# Editing a minibinder against a dioxygenase beta subunit

How does a small protein hold on to a surface where acidic side chains sit beside histidines and an isoleucine? Carboxylates are costly to take out of water, while hydrocarbon is favorable to bury, and here the two are close neighbors. The site lies on and around a helix of the aromatic-ring-hydroxylating dioxygenase subunit beta from Pseudomonadota. All the structures and changes in binding described here are computed predictions, and none is a measurement.

Target sequence: MERIEAFLYTEAHLLDTQQLDAWLALFAPDGVYWVPIADTPSRTDSASIIYDDAIAREERVHHYLHLSFPAQTPRSRTLHQVSNIRIAGRDADELLVDSNQVIHEVRGGDVTQVGLGQTNALAAAVQFTLRPAGDDYRIVTKKILLLQRNMALGNLTFML

Starting minibinder, 84 residues: SEEEDNAFHLQKAEENLDDIEAMLDAGDPEDLDDIEFYLRIVQKRLDVLRARGVYRDEVDELQARLEELERRFEEAVAAWEASQ

The predicted pose of the binder on its target:
Amino acid sequence: MERIEAFLYTEAHLLDTQQLDAWLALFAPDGVYWVPIADTPSRTDSASIIYDDAIAREERVHHYLHLSFPAQTPRSRTLHQVSNIRIAGRDADELLVDSNQVIHEVRGGDVTQVGLGQTNALAAAVQFTLRPAGDDYRIVTKKILLLQRNMALGNLTFML
Amino acid sequence: SEEEDNAFHLQKAEENLDDIEAMLDAGDPEDLDDIEFYLRIVQKRLDVLRARGVYRDEVDELQARLEELERRFEEAVAAWEASQ
Repeated sequence: MERIEAFLYTEAHLLDTQQLDAWLALFAPDGVYWVPIADTPSRTDSASIIYDDAIAREERVHHYLHLSFPAQTPRSRTLHQVSNIRIAGRDADELLVDSNQVIHEVRGGDVTQVGLGQTNALAAAVQFTLRPAGDDYRIVTKKILLLQRNMALGNLTFML
Repeated sequence: SEEEDNAFHLQKAEENLDDIEAMLDAGDPEDLDDIEFYLRIVQKRLDVLRARGVYRDEVDELQARLEELERRFEEAVAAWEASQ
């Protein structure tokens, strides 16, 4: 349990400090980053807001880091609160880990926009499937079930 | 499904090549890092399809297109370096 909690806290820390290459390295080669529209056990049951394999994750990180120039578009700052961590199951050597997360975000942007400097919050049930890798883990699936998944969501301009 | 995944890789490879070509046509040196990145992404997508043995003719065509855009990229980098 302590190592699982430490892994989840490290993952959140890498996102909040924008160490996104290190965050990518937490994924297994066959790992997926998944934000479904519906509460479903399978991608094939419904569409997804995000469903990234390794190539798509790398592309998404590149867009976030390299296409958001400071002089043109300030990047969001985020803070992930991670709670209610529990082992929900085990399949062979893979662990299913549940958590609740609240992701706080402060956007920079056009000074004419309502909400410039506002803190936004997204609540989610975040489920990880973890594969042991030496003394650590690799992410096989990060599934993010947003509380707002059935509502009109703005652009997700940050990594969840 | 693997079939849907294969079709997605093929479609995205072609779209990425279109974007690379547009950036090279625009000639903005600030795009060079993005072009380099997407050249690598296209190669990775084509490598996946080749390893799976699907869309062989299409993969060969896109590989040839990628190689031409790589030559154009090398020329753009050389021109940028010469201007420094």

At the start, the binder lays its second helix against target residues I55, E58, E59, H62 and H63. Each trial edits the best design so far, called the parent sequence, and is compared with it.

1. What happens when E4M, Q11N and N16H are made together in the binder's first helix? E4 and Q11 have no lasting contact with the target, and N16 only grazes target E59. Prediction: The combination is beneficial in the model and becomes the parent sequence. H16 forms a hydrogen bond to target E59, while M4 and N11 make no stable contact. Nearby, binder I41 gains contact with target E59, and binder Y38 shifts its packing from target E59 to H62. The new hydrogen bond is a plausible cause, but no edit is tested alone, so none can take the credit.

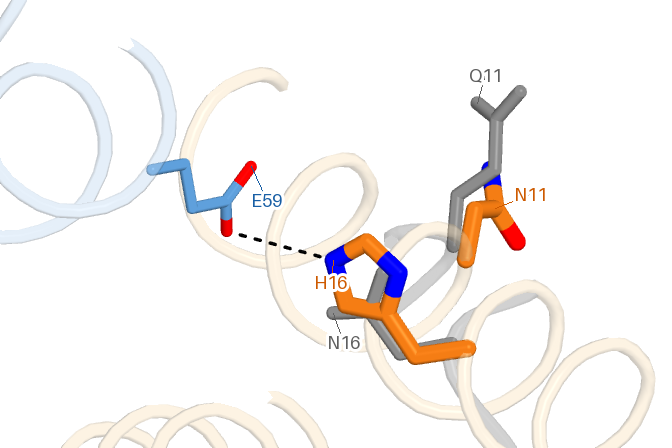
N16H and Q11N are shown with target E59, with old side chains in gray, new ones in orange and the target's residue in blue. Dashes in these pictures mark polar contacts in a single prediction; the text goes by what most predictions agree on, which may be fewer bonds.

2. What does Y38A do? In the parent sequence, this tyrosine on the binder's second helix rests against target H62. Prediction: The variant is expected to be a weaker binder and is set aside. Alanine keeps no consistent contact with the target. Its methyl group is probably too short to replace an aromatic ring, which offers a broad surface to a neighboring histidine.

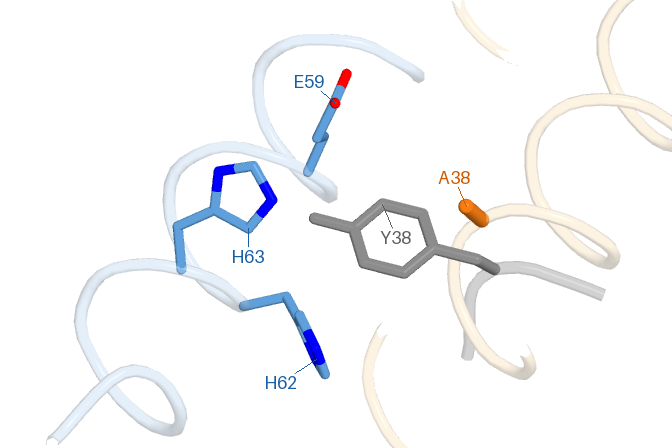
Y38A is shown with target E59, H62 and H63.

3. How does the binder respond to F37Q, K44M and R45K together? F37 lies against target E58, E59 and H62. K44 and R45 both touch target I55 and form salt bridges with target E58 and E59, respectively. Prediction: Computed affinity is far lower, and the parent sequence stays. The variant cannot be placed reliably on the target, so its contacts are unknown. Losing an aromatic ring and a positive charge could both matter, but their effects cannot be separated here.

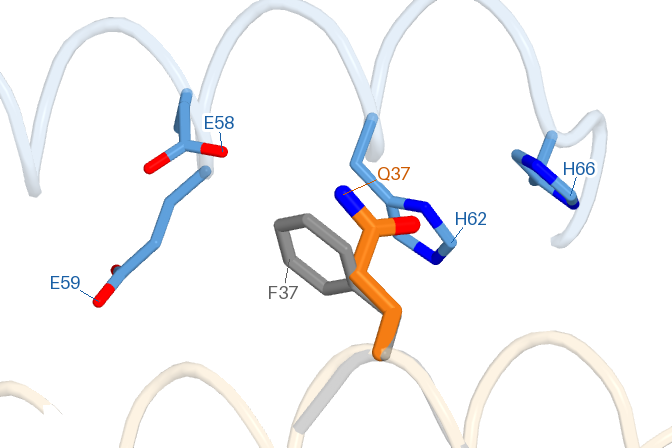
F37Q is shown with target E58, E59, H62 and H66, with the variant overlaid on the parent's pose.

4. What follows from combining H9K, I41K and R45A? Binder H9 brushes target D53 and I55, and binder I41 sits against target I55, E58 and E59. Binder R45 touches target I55 and pairs with E59. Prediction: The set is strongly deleterious in the model and is not kept. No dependable binding arrangement emerges. Putting a charge at a packed hydrophobic position while removing a salt bridge may disrupt the interface, though the trial cannot assign blame to any one edit.

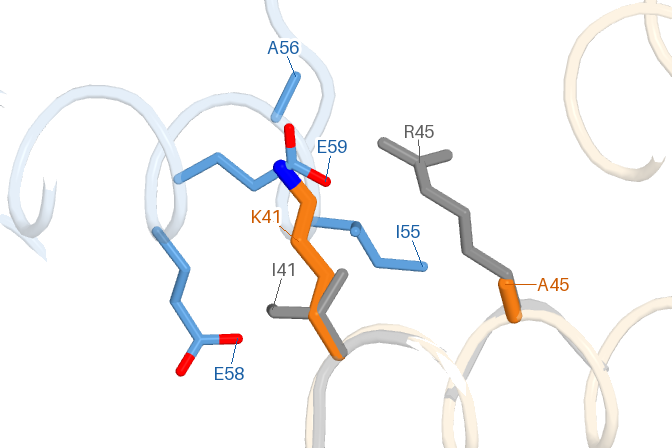
I41K and R45A are shown with target I55, A56, E58 and E59, with the variant overlaid on the parent's pose.

5. What is the effect of K44W? The binder's lysine leans on target I55 and forms a salt bridge with target E58. Prediction: Modelled affinity decreases, so lysine stays. Tryptophan lies against target A54, I55 and E58 but cannot form an ion pair, and the salt bridge between binder R40 and target E58 also disappears. The added packing apparently fails to compensate for leaving that carboxylate without these positive partners.

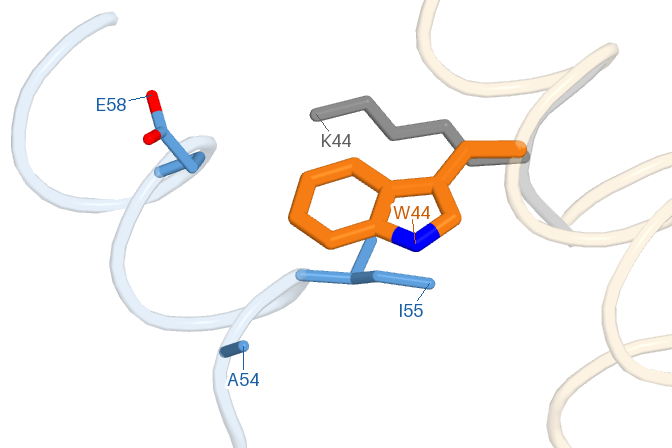
K44W is shown with target A54, I55 and E58.

6. How does F37W fare? The binder's phenylalanine is nestled against target E58, E59 and H62, and tryptophan offers a larger aromatic surface. Prediction: The variant is expected to be a much weaker binder, and the edit is dropped. Its placement on the target is too uncertain to read contacts from. One reasonable inference is that the bulkier indole does not fit the space that a phenyl ring occupies.

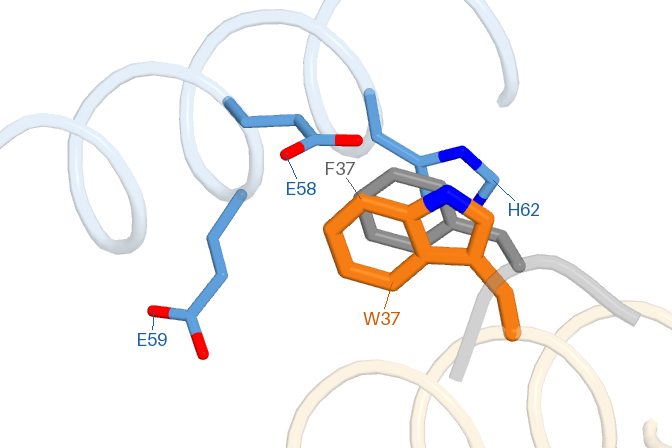
F37W is shown with target E58, E59 and H62.

7. What about F37H? This puts a smaller, more polar ring where the binder's phenylalanine meets target E58, E59 and H62. Prediction: Computed affinity decreases sharply, and phenylalanine remains. Again the model finds no trustworthy arrangement. Taken with the tryptophan result, this suggests that aromaticity is not enough, and that the position depends on both the size and the nonpolar character of the ring.

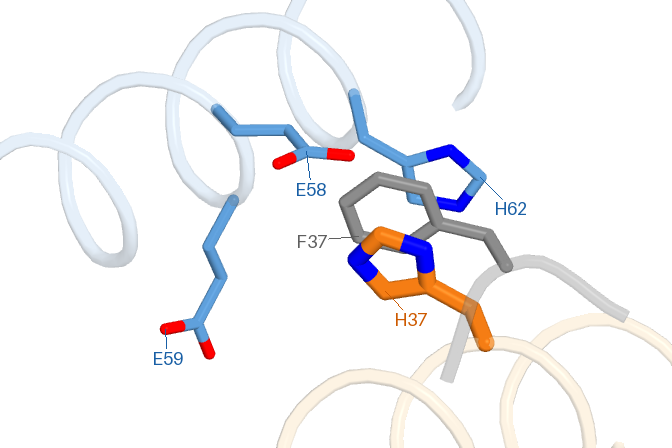
F37H is shown with target E58, E59 and H62.

8. Does R40K change anything? Binder R40 forms a salt bridge with target E58, and lysine keeps the positive charge. Prediction: The edit is roughly neutral in the model, and the parent sequence is unchanged. K40 has no persistent contact with the target. The lost bridge therefore seems to contribute little, perhaps because binder K44 is also there to pair with target E58.

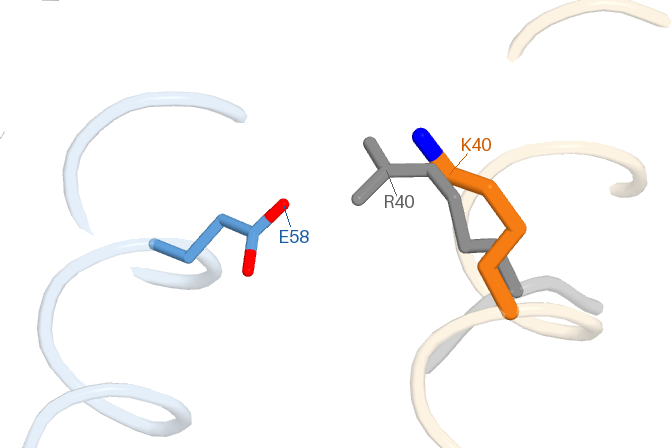
R40K is shown with target E58.

9. What does trimming a carbon with I41V do? The binder's isoleucine touches target I55, E58 and E59. Prediction: Modelled affinity is lower, and valine is not adopted. V41 reaches only target E59, and binder R40 loses its salt bridge to target E58. Since that bridge appears dispensable in trial 8, the shorter reach of valine is the likelier explanation. Even glutamates have methylene groups for a hydrophobic side chain to cover.

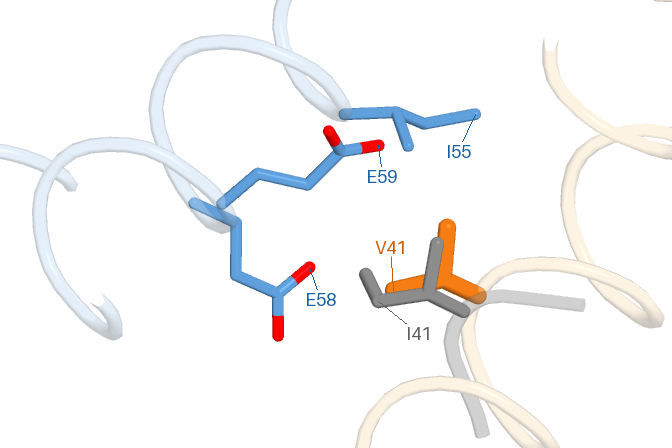
I41V is shown with target I55, E58 and E59.

10. What does adding a carbon with D34E do? The binder's aspartate makes a hydrogen bond to target H62. Prediction: Computed affinity is about the same, so aspartate stays. Glutamate keeps the hydrogen bond and also rests against that histidine. The position seems to accept a carboxylate at either length, and the extra contact brings no evident gain.

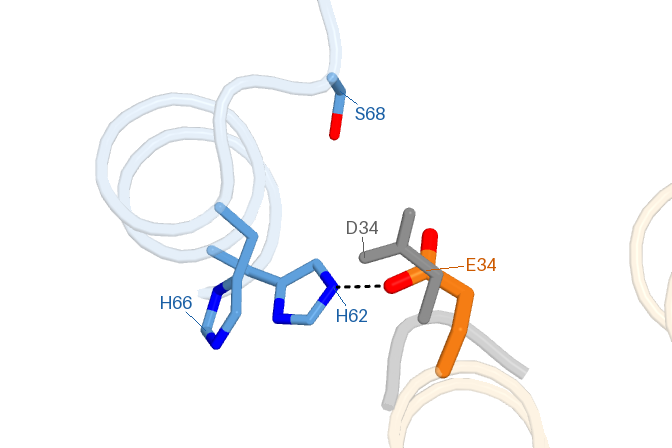
D34E is shown with target H62, H66 and S68.

11. How does I41M compare? A longer, unbranched side chain replaces the binder's isoleucine, which contacts target I55, E58 and E59. Prediction: The variant is expected to be a stronger binder and becomes the parent sequence. M41 lies against target E58 and E59 but no longer I55, so the contacts alone do not explain the gain. Flexible methionine may fit more comfortably along the glutamates, while keeping the contact with target E58 that valine loses.

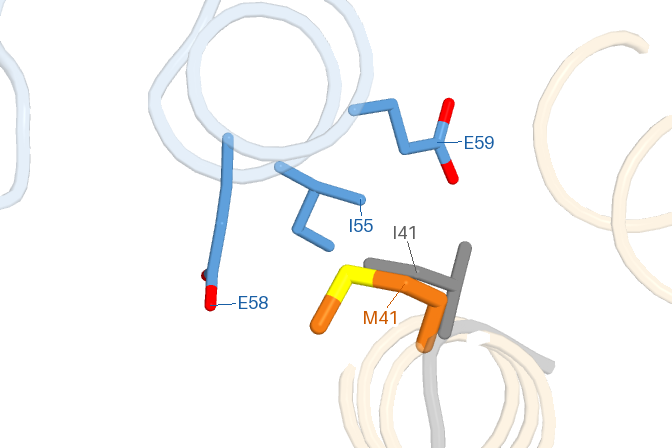
I41M is shown with target I55, E58 and E59.

12. What happens with F37Q, K44W and R45F in the new parent sequence? Binder F37 meets target E58, E59 and H62, while K44 and R45 touch target I55 and pair with the two glutamates. Prediction: The combination is strongly deleterious in the model and is discarded. No credible bound structure is available to inspect. The new aromatic residues presumably cannot make up for the missing F37 ring and positive charges, although each edit's share is unknown.

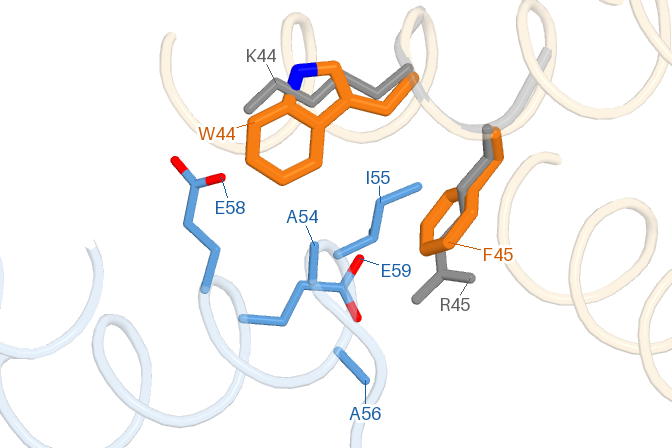
K44W and R45F are shown with target A54, I55, A56, E58 and E59, with the variant overlaid on the parent's pose.

13. How does F37H behave now that the binder carries M41? The phenylalanine still sits against target E58, E59 and H62. Prediction: Computed affinity is again far lower, and F37 is retained. This time contacts can be read: H37 touches target E58 and H62 but not E59. A smaller, polar ring probably fills the space less well and costs more to take out of water.

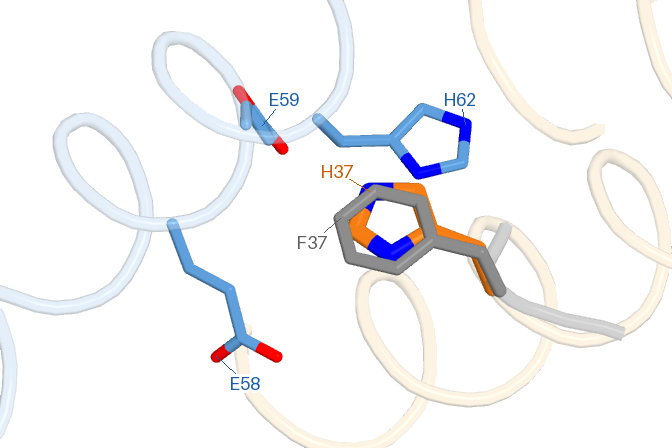
F37H is shown beside target E58, E59 and H62.

14. What does reversing a charge with R45E do? The binder's arginine lies against target I55 and forms a salt bridge with target E59. Prediction: Modelled affinity decreases, so arginine stays. E45 still touches target I55 but loses the bridge. Target E59 instead pairs with binder K12, gains contact with binder Y38 and loses contact with binder M41. This rearrangement apparently does not offset bringing another negative charge to an acidic surface.

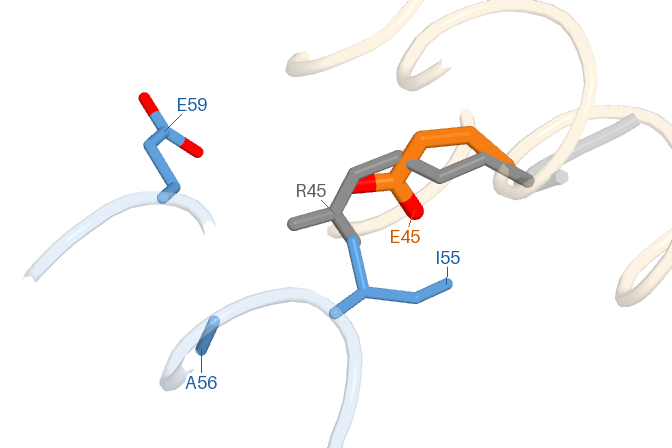
R45E is shown with target I55, A56 and E59.

15. What does H9K do on its own? This histidine on the binder's first helix only skims target D53 and I55. Prediction: Computed affinity increases, and the edit joins the parent sequence. K9 forms a salt bridge with target D53, and binder Y38 regains contact with target E59. Lysine's length and dependable positive charge probably suit the aspartate better than a mostly neutral histidine does. The same edit is part of the discarded set in trial 4, which shows how a group of edits can conceal a useful one.

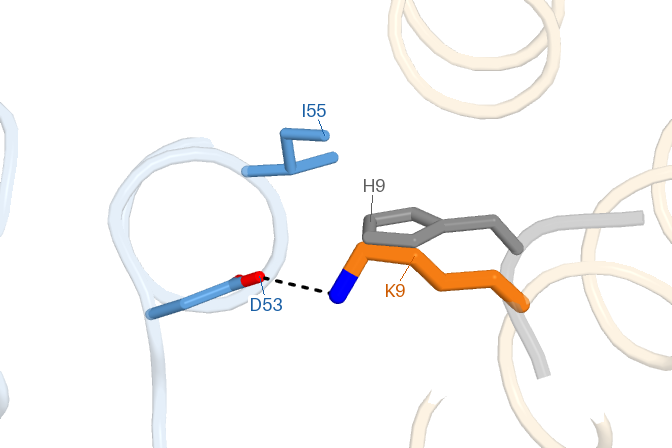
H9K is shown with target D53 and I55.

The best design overall carries E4M, H9K, Q11N, N16H and I41M. It is expected to be a much stronger binder than the starting design, and its interface is modelled with confidence.

Final sequence: SEEMDNAFKLNKAEEHLDDIEAMLDAGDPEDLDDIEFYLRMVQKRLDVLRARGVYRDEVDELQARLEELERRFEEAVAAWEASQ

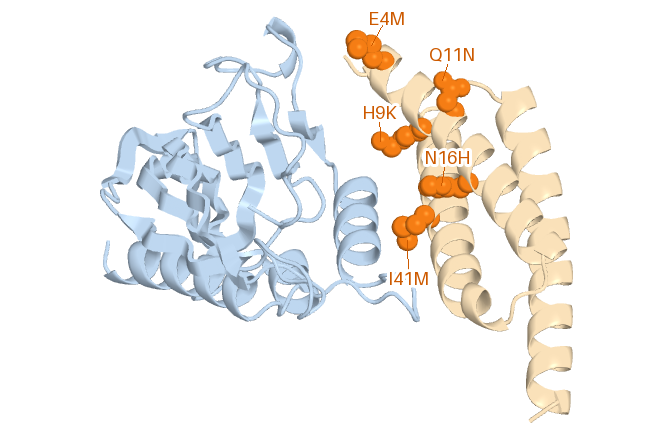
The final complex is shown with the target in pale blue, the binder in pale orange and the side chains that differ from the start as orange spheres.

For this target, the predictions favor a closely fitted hydrophobic center with positive charges beside it. On the binder's second helix, the center consists of phenylalanine at 37, tyrosine at 38 and methionine at 41, which together cover target E58, E59 and H62. Binder K44 and R45 lie against target I55 while pairing with target E58 and E59, and binder K9 extends the charge pairing to target D53. Binder H16 adds a hydrogen bond to target E59, though its separate value is untested. There is more freedom at binder position 34, which accepts either acidic residue, and at 40, which accepts arginine or lysine.

The predictions disfavor a larger or more polar ring at binder position 37 most clearly. They also argue against shortening the side chains at 38 or 41, trading the lysine at 44 for tryptophan, or placing an acid at 45.